A nanobody against an ASCH domain-containing protein

The surface this nanobody covers is built largely from β-strands, bordered by loops and helical residues, and it mixes hydrophobic side chains with polar and charged ones. It belongs to an ASCH domain-containing protein from Xanthomonadaceae, of which the sequence may be a single domain.

Target: MNLETPLLGFTNPQFHTGRNTSVRRGDRWHEAAQAHIEQGAGRYSEPLPLLTELRRFDTLTPADLRDEHDPACRTPEGLLAVMQRLYPGFQADETVTLVHFQWMPST

Starting nanobody: EVQLVESGGGLVQPGGSLRLSCAASGGTDSRYLMGWFRQAPGKEREFVAAIKSDNGKTAYADSVKGRFTISADNSKNTAYLQMNSLKPEDTAVYYCAKLSPTSPTDWGQGTLVTVSS

Backbone model:
């Protein structure tokens, strides 16, 4: 059985240098060790290691979201709005996975 | 605050081997990632290898896969990078990194690896 490196998809794949955080519904990403990071236009990174943590959404603070790649998602209120747009029916008491990765842009 | 101490760099012939170590002290998270990034002259820092503290799963850059092996001794908070079949293209400063859920990425001071005949 072959394991395939998954793709961490982004609608707006803009990242800052250093640690980035992306919040995903549920626990599907919790066990992933690495992923390709989507960069847009059919491009993606080499595999990057992931660090994941399982949380209830309603426990998140602005400090937890400081490294979110999307500025709109760096507050719990902003993130909730984005999550509800992406996931119809998303509720604030749901489990989410915080996915952290180290981004090093090329020259 | 986390402190990372790297060791094991040096000068080696092509085809040779080196073993890097990175010892971490400080930090309170039981779940974290330890690994290496490298920076060659005139290039940006790039990912090399990483290992998760909780389940031992590993990740490797395509350029080192099959030649480098990362391992960890979690009781000592230490990661090891065995580098085999070294090439001149592997010449770089190797930086240990620790990625934690609760803090920004921590970096070591760097250790120079030179692969030259």
């Amino acid at each position: 059985m072959n394991l395939e490196t998954p793709l961490l998809g982004f609608t707006n794949p803009q990242f800052h240098t250093g640690r980035n955080t992306s919040v995903r519904r549920g626990d599907r990403w919790h066990e992933a060790a690495q992923a390709h990071i989507e960069q847009g236009a059919g491009r993606y990174s080499e595999p990057l290691p992931l660090l994941t943590e399982l949380r209830r959404f309603d426990t998140l603070t602005p400090a937890d979201l400081r490294d979110e790649h999307d500025p709109a998602c760096r507050t719990p209120e902003g993130l909730l709005a984005v999550m509800q747009r992406l996931y119809p029916g998303f509720q604030a008491d749901e489990t989410v996975t915080l996915v952290h990765f180290q981004w090093m842009p090329s020259t | 605050e986390v402190q990372l101490v790297e060791s094991g760099g040096g000068l080696v012939q092509p085809g040779g081997s080196l073993r890097l170590s990175c010892a971490a002290s400080g930090g309170t998270d039981s779940r974290y990632l330890m690994g290496w990034f490298r920076q060659a002259p005139g290039k940006e820092r790039e990912f090399v290898a990483a290992i998760k503290s909780d389940n031992g799963k590993t990740a490797y850059a395509d350029s080192v896969k099959g030649r480098f092996t990362i391992s960890a001794d979690n009781s000592k908070n230490t990661a090891y990078l065995q580098m085999n079949s070294l090439k001149p293209e592997d010449t770089a400063v190797y930086y240990c990194a620790k990625l934690s859920p609760t803090s920004p990425t921590d970096w070591g001071q760097g250790t120079l690896v030179t692969v030259s005949s």

All structures and outcomes here are computed, and no experiment supports what is said about binding. Numbering runs sequentially along each chain, without an antibody scheme. Substitutions are always in the binder, and each variant is compared with the template, the best design up to that point.

1. What happens when p.Leu33Tyr in CDR1, p.Ala59Asp in CDR2 and p.Thr102Ser in CDR3 are made together? The variant ranks far lower. In the template, Leu33 lies against the target's Pro49, Leu50 and Leu51, Ala59 meets target Gln34 and Pro49, and Thr102 grazes target Arg19. The variant cannot be placed reliably. Extra bulk and charge beside a hydrophobic patch may be responsible, but the substitutions cannot be judged separately.

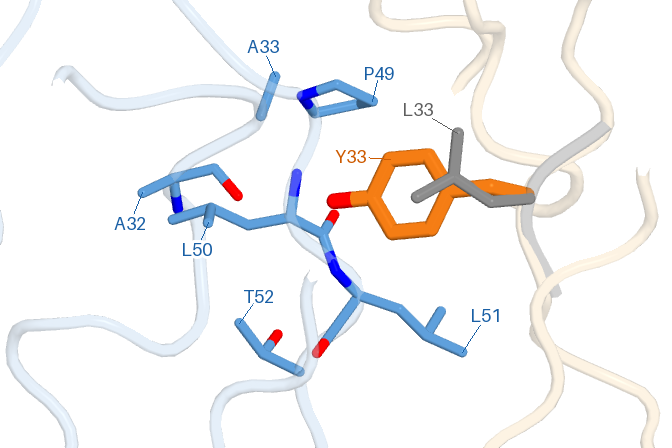
The p.Leu33Tyr variant is laid onto the earlier pose near target Pro49, Leu50 and Leu51, with the old side chain gray, the new one orange and target residues blue. These views use one predicted model apiece and draw its polar contacts as dashes; a bond that most other predictions lack is treated as absent in the text.

2. How does p.Leu33Ser fare on its own? Predicted affinity decreases sharply, and no dependable binding pose emerges. Serine is short and polar, so it probably cannot replace the hydrophobic cover that leucine gives the target's Pro49, Leu50 and Leu51.

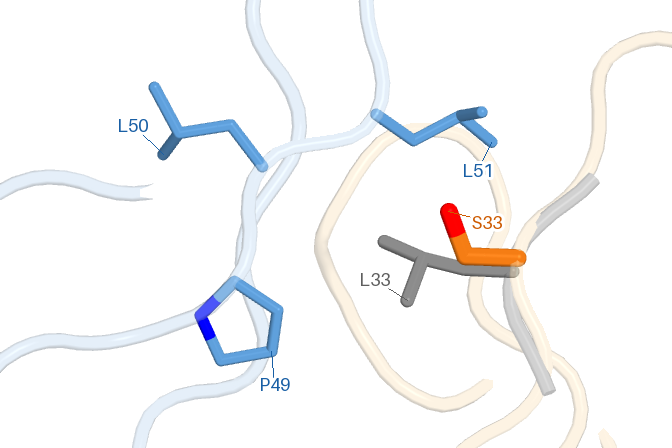
The p.Leu33Ser variant is laid onto the earlier pose beside target Pro49, Leu50 and Leu51.

3. What does p.Tyr32Pro do, one position earlier in CDR1? The modelled interface deteriorates severely. Tyr32 only brushes target Leu51, yet the proline variant has no trustworthy pose, which so light a contact does not explain. Proline restricts the backbone and may distort the loop that carries the binder's Leu33.

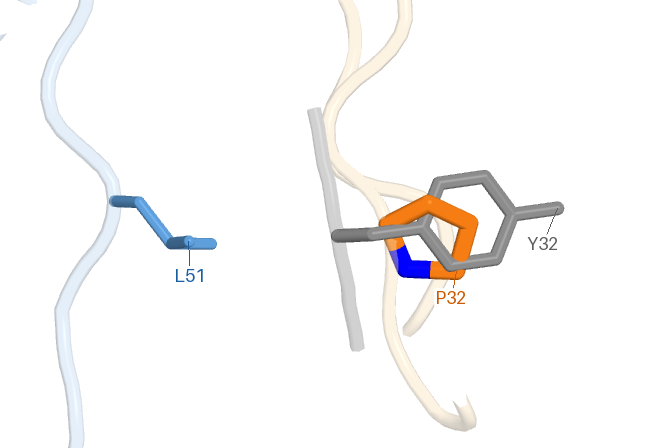
Here p.Tyr32Pro is shown with target Leu51.

4. And p.Leu99Gly, in CDR3? This variant ranks much lower. Leu99 rests against the target's Arg19, Leu51 and His100, whereas with glycine the binder's position becomes uncertain. Removing the side chain presumably leaves a gap among those residues and may also loosen the loop.

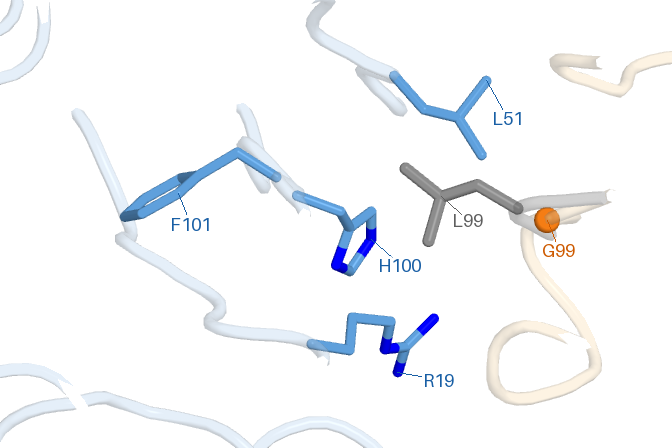
The p.Leu99Gly variant is laid onto the earlier pose near target Arg19, Leu51, His100 and Phe101.

5. What comes of combining p.Arg31Thr and p.Leu33Ala in CDR1 with p.Ser100Phe in CDR3? Predicted affinity decreases greatly. In the template, Arg31 hydrogen-bonds to the backbone of target Thr52, Leu33 covers the hydrophobic patch, and the backbone of Ser100 bonds to target Arg19. The variant yields no reliable pose. Shortening residue 33 is a plausible cause, given the serine result, though it is not isolated here.

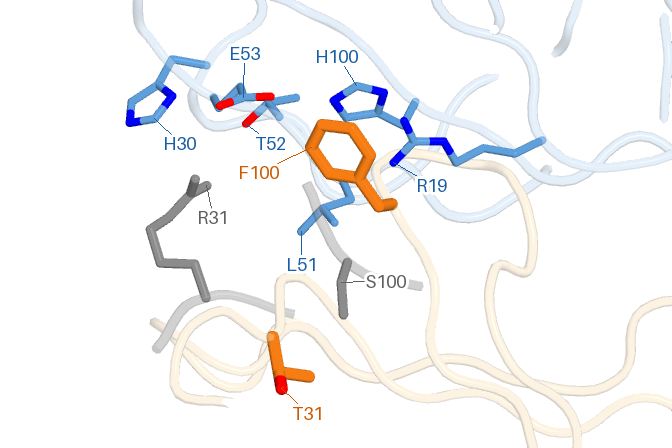
With the variant laid onto the earlier pose, p.Ser100Phe and p.Arg31Thr appear near target Arg19, Thr52 and His100.

6. Where does p.Tyr32Arg leave the design? It ranks lower, though the fall is less steep than with proline. Tyrosine's glancing contact with target Leu51 again gives way to an uncertain pose. Since two very different replacements both cost something, the aromatic ring may help to support CDR1 itself.

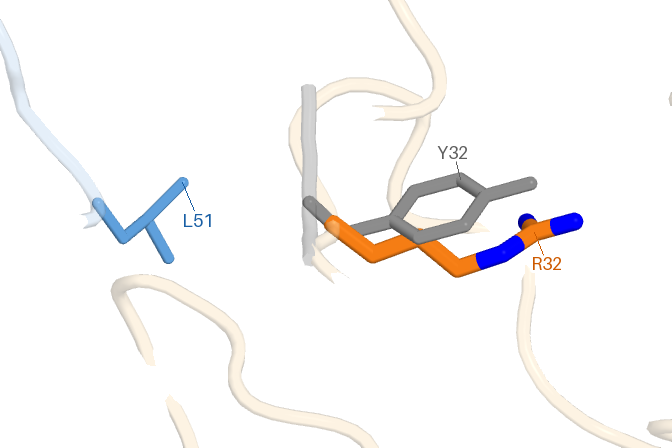
Here p.Tyr32Arg is shown with target Leu51.

7. What is the effect of p.Leu99Met? The modelled interface improves. Methionine keeps leucine's contacts with the target's Arg19, Leu51 and His100 and extends to Phe101 and Gln102. Elsewhere, binder Arg31 gains contact with target Glu53, while binder Glu44 loses target Ser106. A longer, flexible hydrophobic chain seems to fit this stretch of strand more fully. This variant becomes the template.

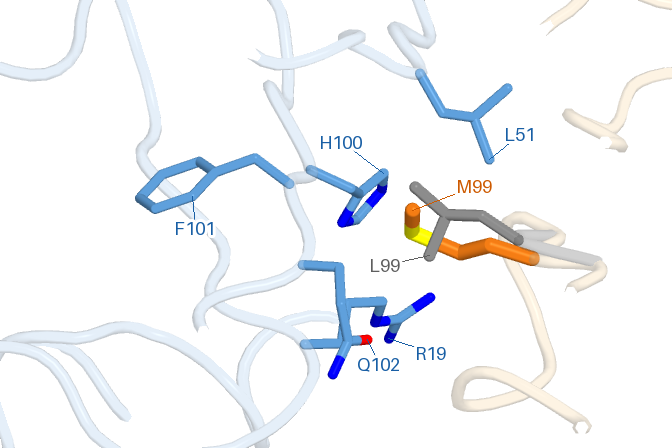
The substitution p.Leu99Met is shown among target Arg19, Leu51, His100, Phe101 and Gln102.

8. How does p.Thr105Met, further along CDR3, compare? It ranks higher. Threonine both touches target Gln102 and hydrogen-bonds to it; methionine keeps only the touch. Binder Lys52 gains a hydrogen bond to the backbone of target Ala32, and binder Pro104 meets target Arg19, while binder Arg31 and Trp107 lose contact with target Glu53 and Gln102, respectively. The threonine bond is evidently dispensable, and the benefit may come from a small resettling of the interface. Met105 joins Met99 in the template.

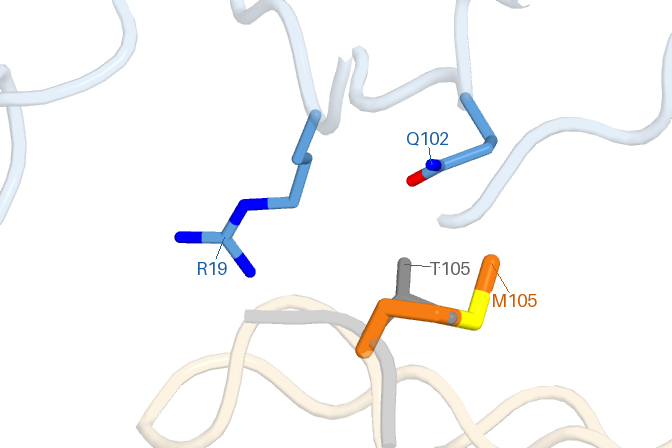
The substitution p.Thr105Met is shown with target Arg19 and Gln102.

9. What follows from p.Met99Thr? Predicted affinity decreases steeply. Threonine retains target Leu51 but loses methionine's contacts with Arg19, His100, Phe101 and Gln102. As with glycine, the likely problem is reach, since a short, partly polar side chain cannot span this site.

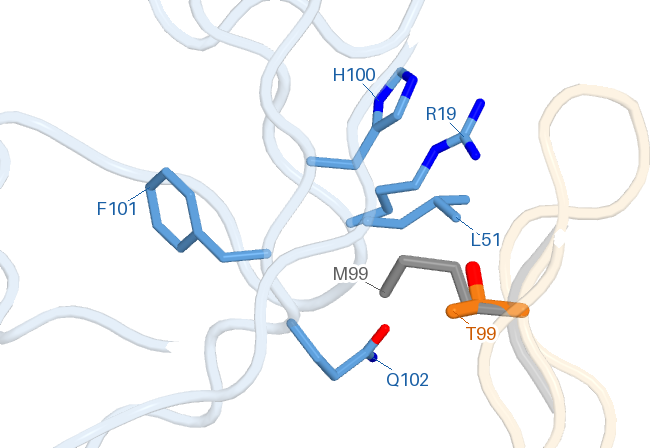
The substitution p.Met99Thr is shown among target Arg19, Leu51, His100, Phe101 and Gln102.

10. What about p.Asn55Val, in CDR2? The ranking is essentially unchanged. Asparagine only skims target Glu31, and valine makes no persistent contact with the target. The position appears peripheral, and the template keeps Asn55.

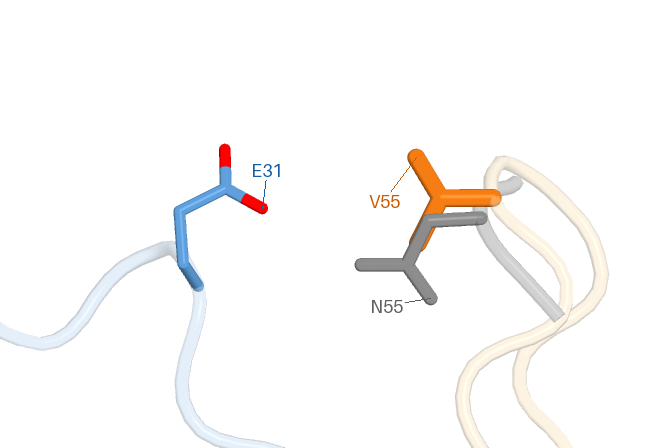
Here p.Asn55Val is shown with target Glu31.

11. How does the design respond to p.Ala59Tyr? The modelled interface deteriorates markedly. Alanine's methyl group sits against the target's Gln34 and Pro49, and with tyrosine no reliable pose is found. There is probably too little room for an aromatic ring.

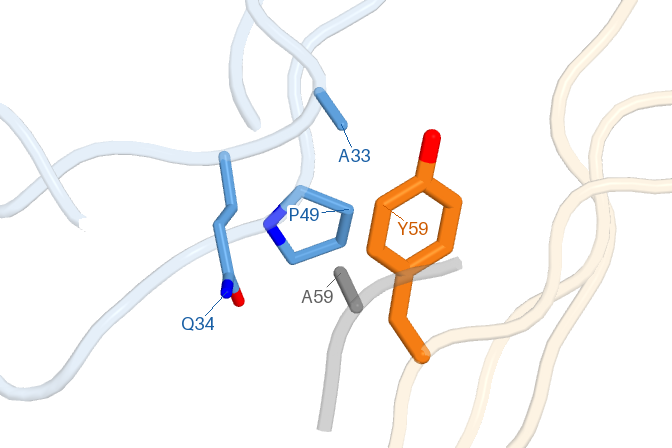
The substitution p.Ala59Tyr is shown with target Ala33, Gln34 and Pro49.

12. What does p.Ala50Phe, also in CDR2, bring? The variant ranks lower. Phenylalanine contacts target Pro49 just as alanine does. Binder Phe47 gains target Pro47 and binder Trp107 regains target Gln102, while binder Pro104 loses target Arg19. These changes do not clearly explain the decline, although the ring may nudge the binder out of its preferred seat.

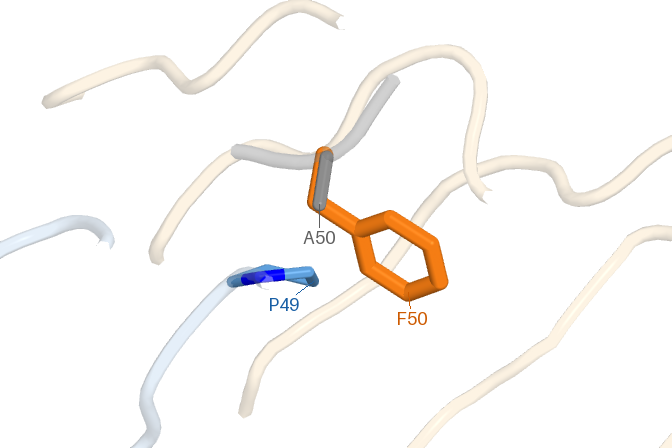
Here p.Ala50Phe is shown with target Pro49.

13. What happens with p.Met99Trp? Predicted affinity decreases heavily. Methionine's fit against the target's Arg19, Leu51 and His100 through Gln102 is replaced by an unreliable pose. Tryptophan is hydrophobic but broad and rigid. Taken with glycine and threonine, this suggests a site that needs filling but has limited room.

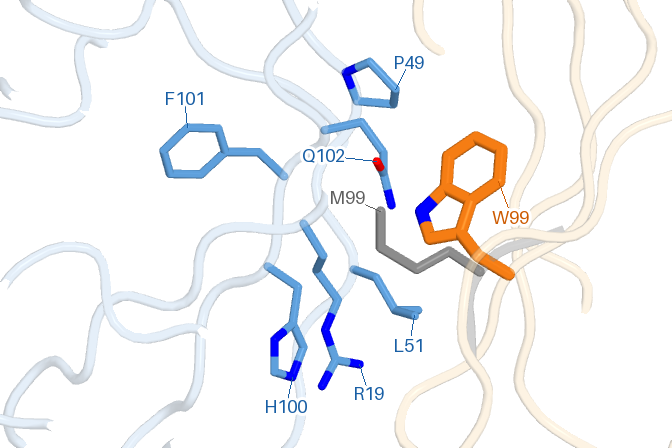
The substitution p.Met99Trp is shown near target Arg19, Pro49, Leu51 and His100.

14. How do p.Arg31Lys, p.Asn55Phe and p.Ala59His behave together? They rank far below the template and leave the pose uncertain. Arg31 by now only grazes the target's His30 and Leu51 through Glu53, and Asn55 skims target Glu31, while Ala59 sits against target Gln34 and Pro49. A ring at position 59 is the natural suspect after the tyrosine result, but the other substitutions may contribute.

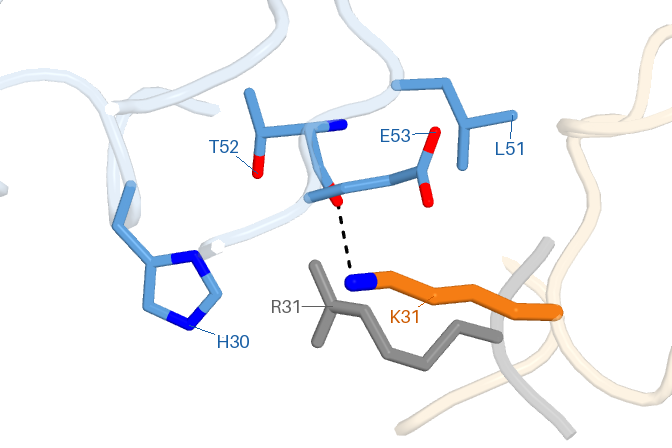
Here p.Arg31Lys is shown near target His30, Leu51, Thr52 and Glu53.

15. What results from p.Arg31Phe, p.Tyr32Thr and p.Leu33Asp, all in CDR1? The modelled interface deteriorates drastically, with no credible pose. Arg31 and Tyr32 touch the target only lightly, but Leu33 covers its Pro49, Leu50 and Leu51. Burying a carboxylate there should be costly, and losing tyrosine may unsettle the loop, though neither effect is separated out.

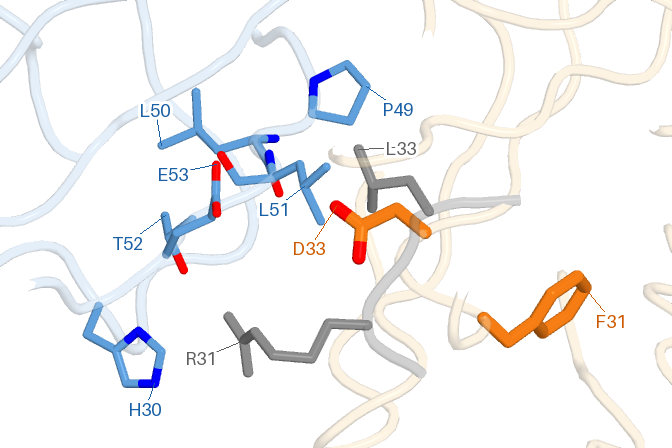
With the variant laid onto the earlier pose, p.Leu33Asp and p.Arg31Phe appear along target Pro49 through Glu53.

16. What do p.Arg31Ile in CDR1 and p.Lys52Gln and p.Thr58Val in CDR2 do together? Predicted affinity increases. In the template, Lys52 hydrogen-bonds to the target's Thr52 and the backbone of its His30 and Ala32, and touches its Ala33. Gln52 instead lies against target Leu51 and bonds to the backbone of Thr52. Binder Lys57 takes over the bonds to His30 and Ala32, resting on the latter and giving up its bond to the backbone of target Glu31. Ile31 and Val58 stay marginal, like the residues they replace, and Met99 loses target Phe101 and Gln102. Sharing out the backbone partners between glutamine and lysine may help, but no single substitution can be credited. All three are kept.

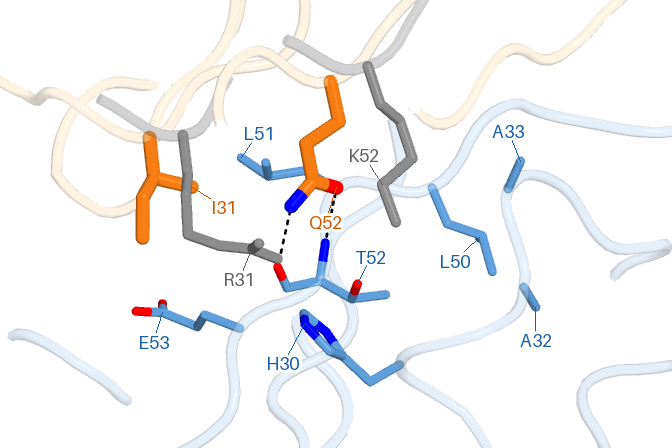
The substitutions p.Lys52Gln and p.Arg31Ile are shown near target His30, Ala32, Leu51 and Thr52.

That variant is the best overall. It carries p.Arg31Ile, p.Lys52Gln, p.Thr58Val, p.Leu99Met and p.Thr105Met, ranks far higher than the starting nanobody, and has a confidently predicted interface.

Final nanobody: EVQLVESGGGLVQPGGSLRLSCAASGGTDSIYLMGWFRQAPGKEREFVAAIQSDNGKVAYADSVKGRFTISADNSKNTAYLQMNSLKPEDTAVYYCAKMSPTSPMDWGQGTLVTVSS

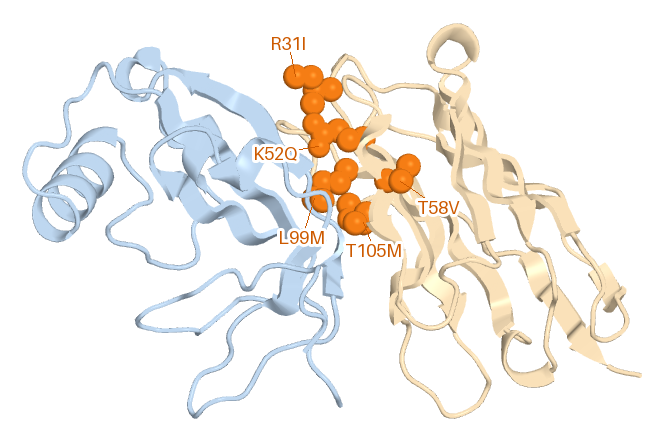
The whole final complex is shown with the target pale blue, the binder pale orange and the side chains that differ from the start as orange spheres.

What does this target want from a binder? The predictions favor close hydrophobic cover of its Pro49, Leu50 and Leu51, with leucine at binder position 33 and small alanines at 50 and 59 against Pro49. At position 99 they favor a long, flexible hydrophobic side chain between target Arg19, Leu51 and His100, with methionine ahead of leucine. Methionine is also preferred to threonine at 105, beside target Gln102.

Around this core, the best model has the binder's Ser100, Pro101 and Ser103 making backbone hydrogen bonds to target Arg19, while Gln52 and Lys57 bond to the target's backbone and framework Phe37 and Trp107 cover target Met104. These contacts are worth preserving, though their separate contributions are untested. The predictions argue against a small polar residue at binder position 33, replacing Tyr32 with proline or arginine, aromatic rings at 50 or 59, and anything as short as threonine or as bulky as tryptophan at 99.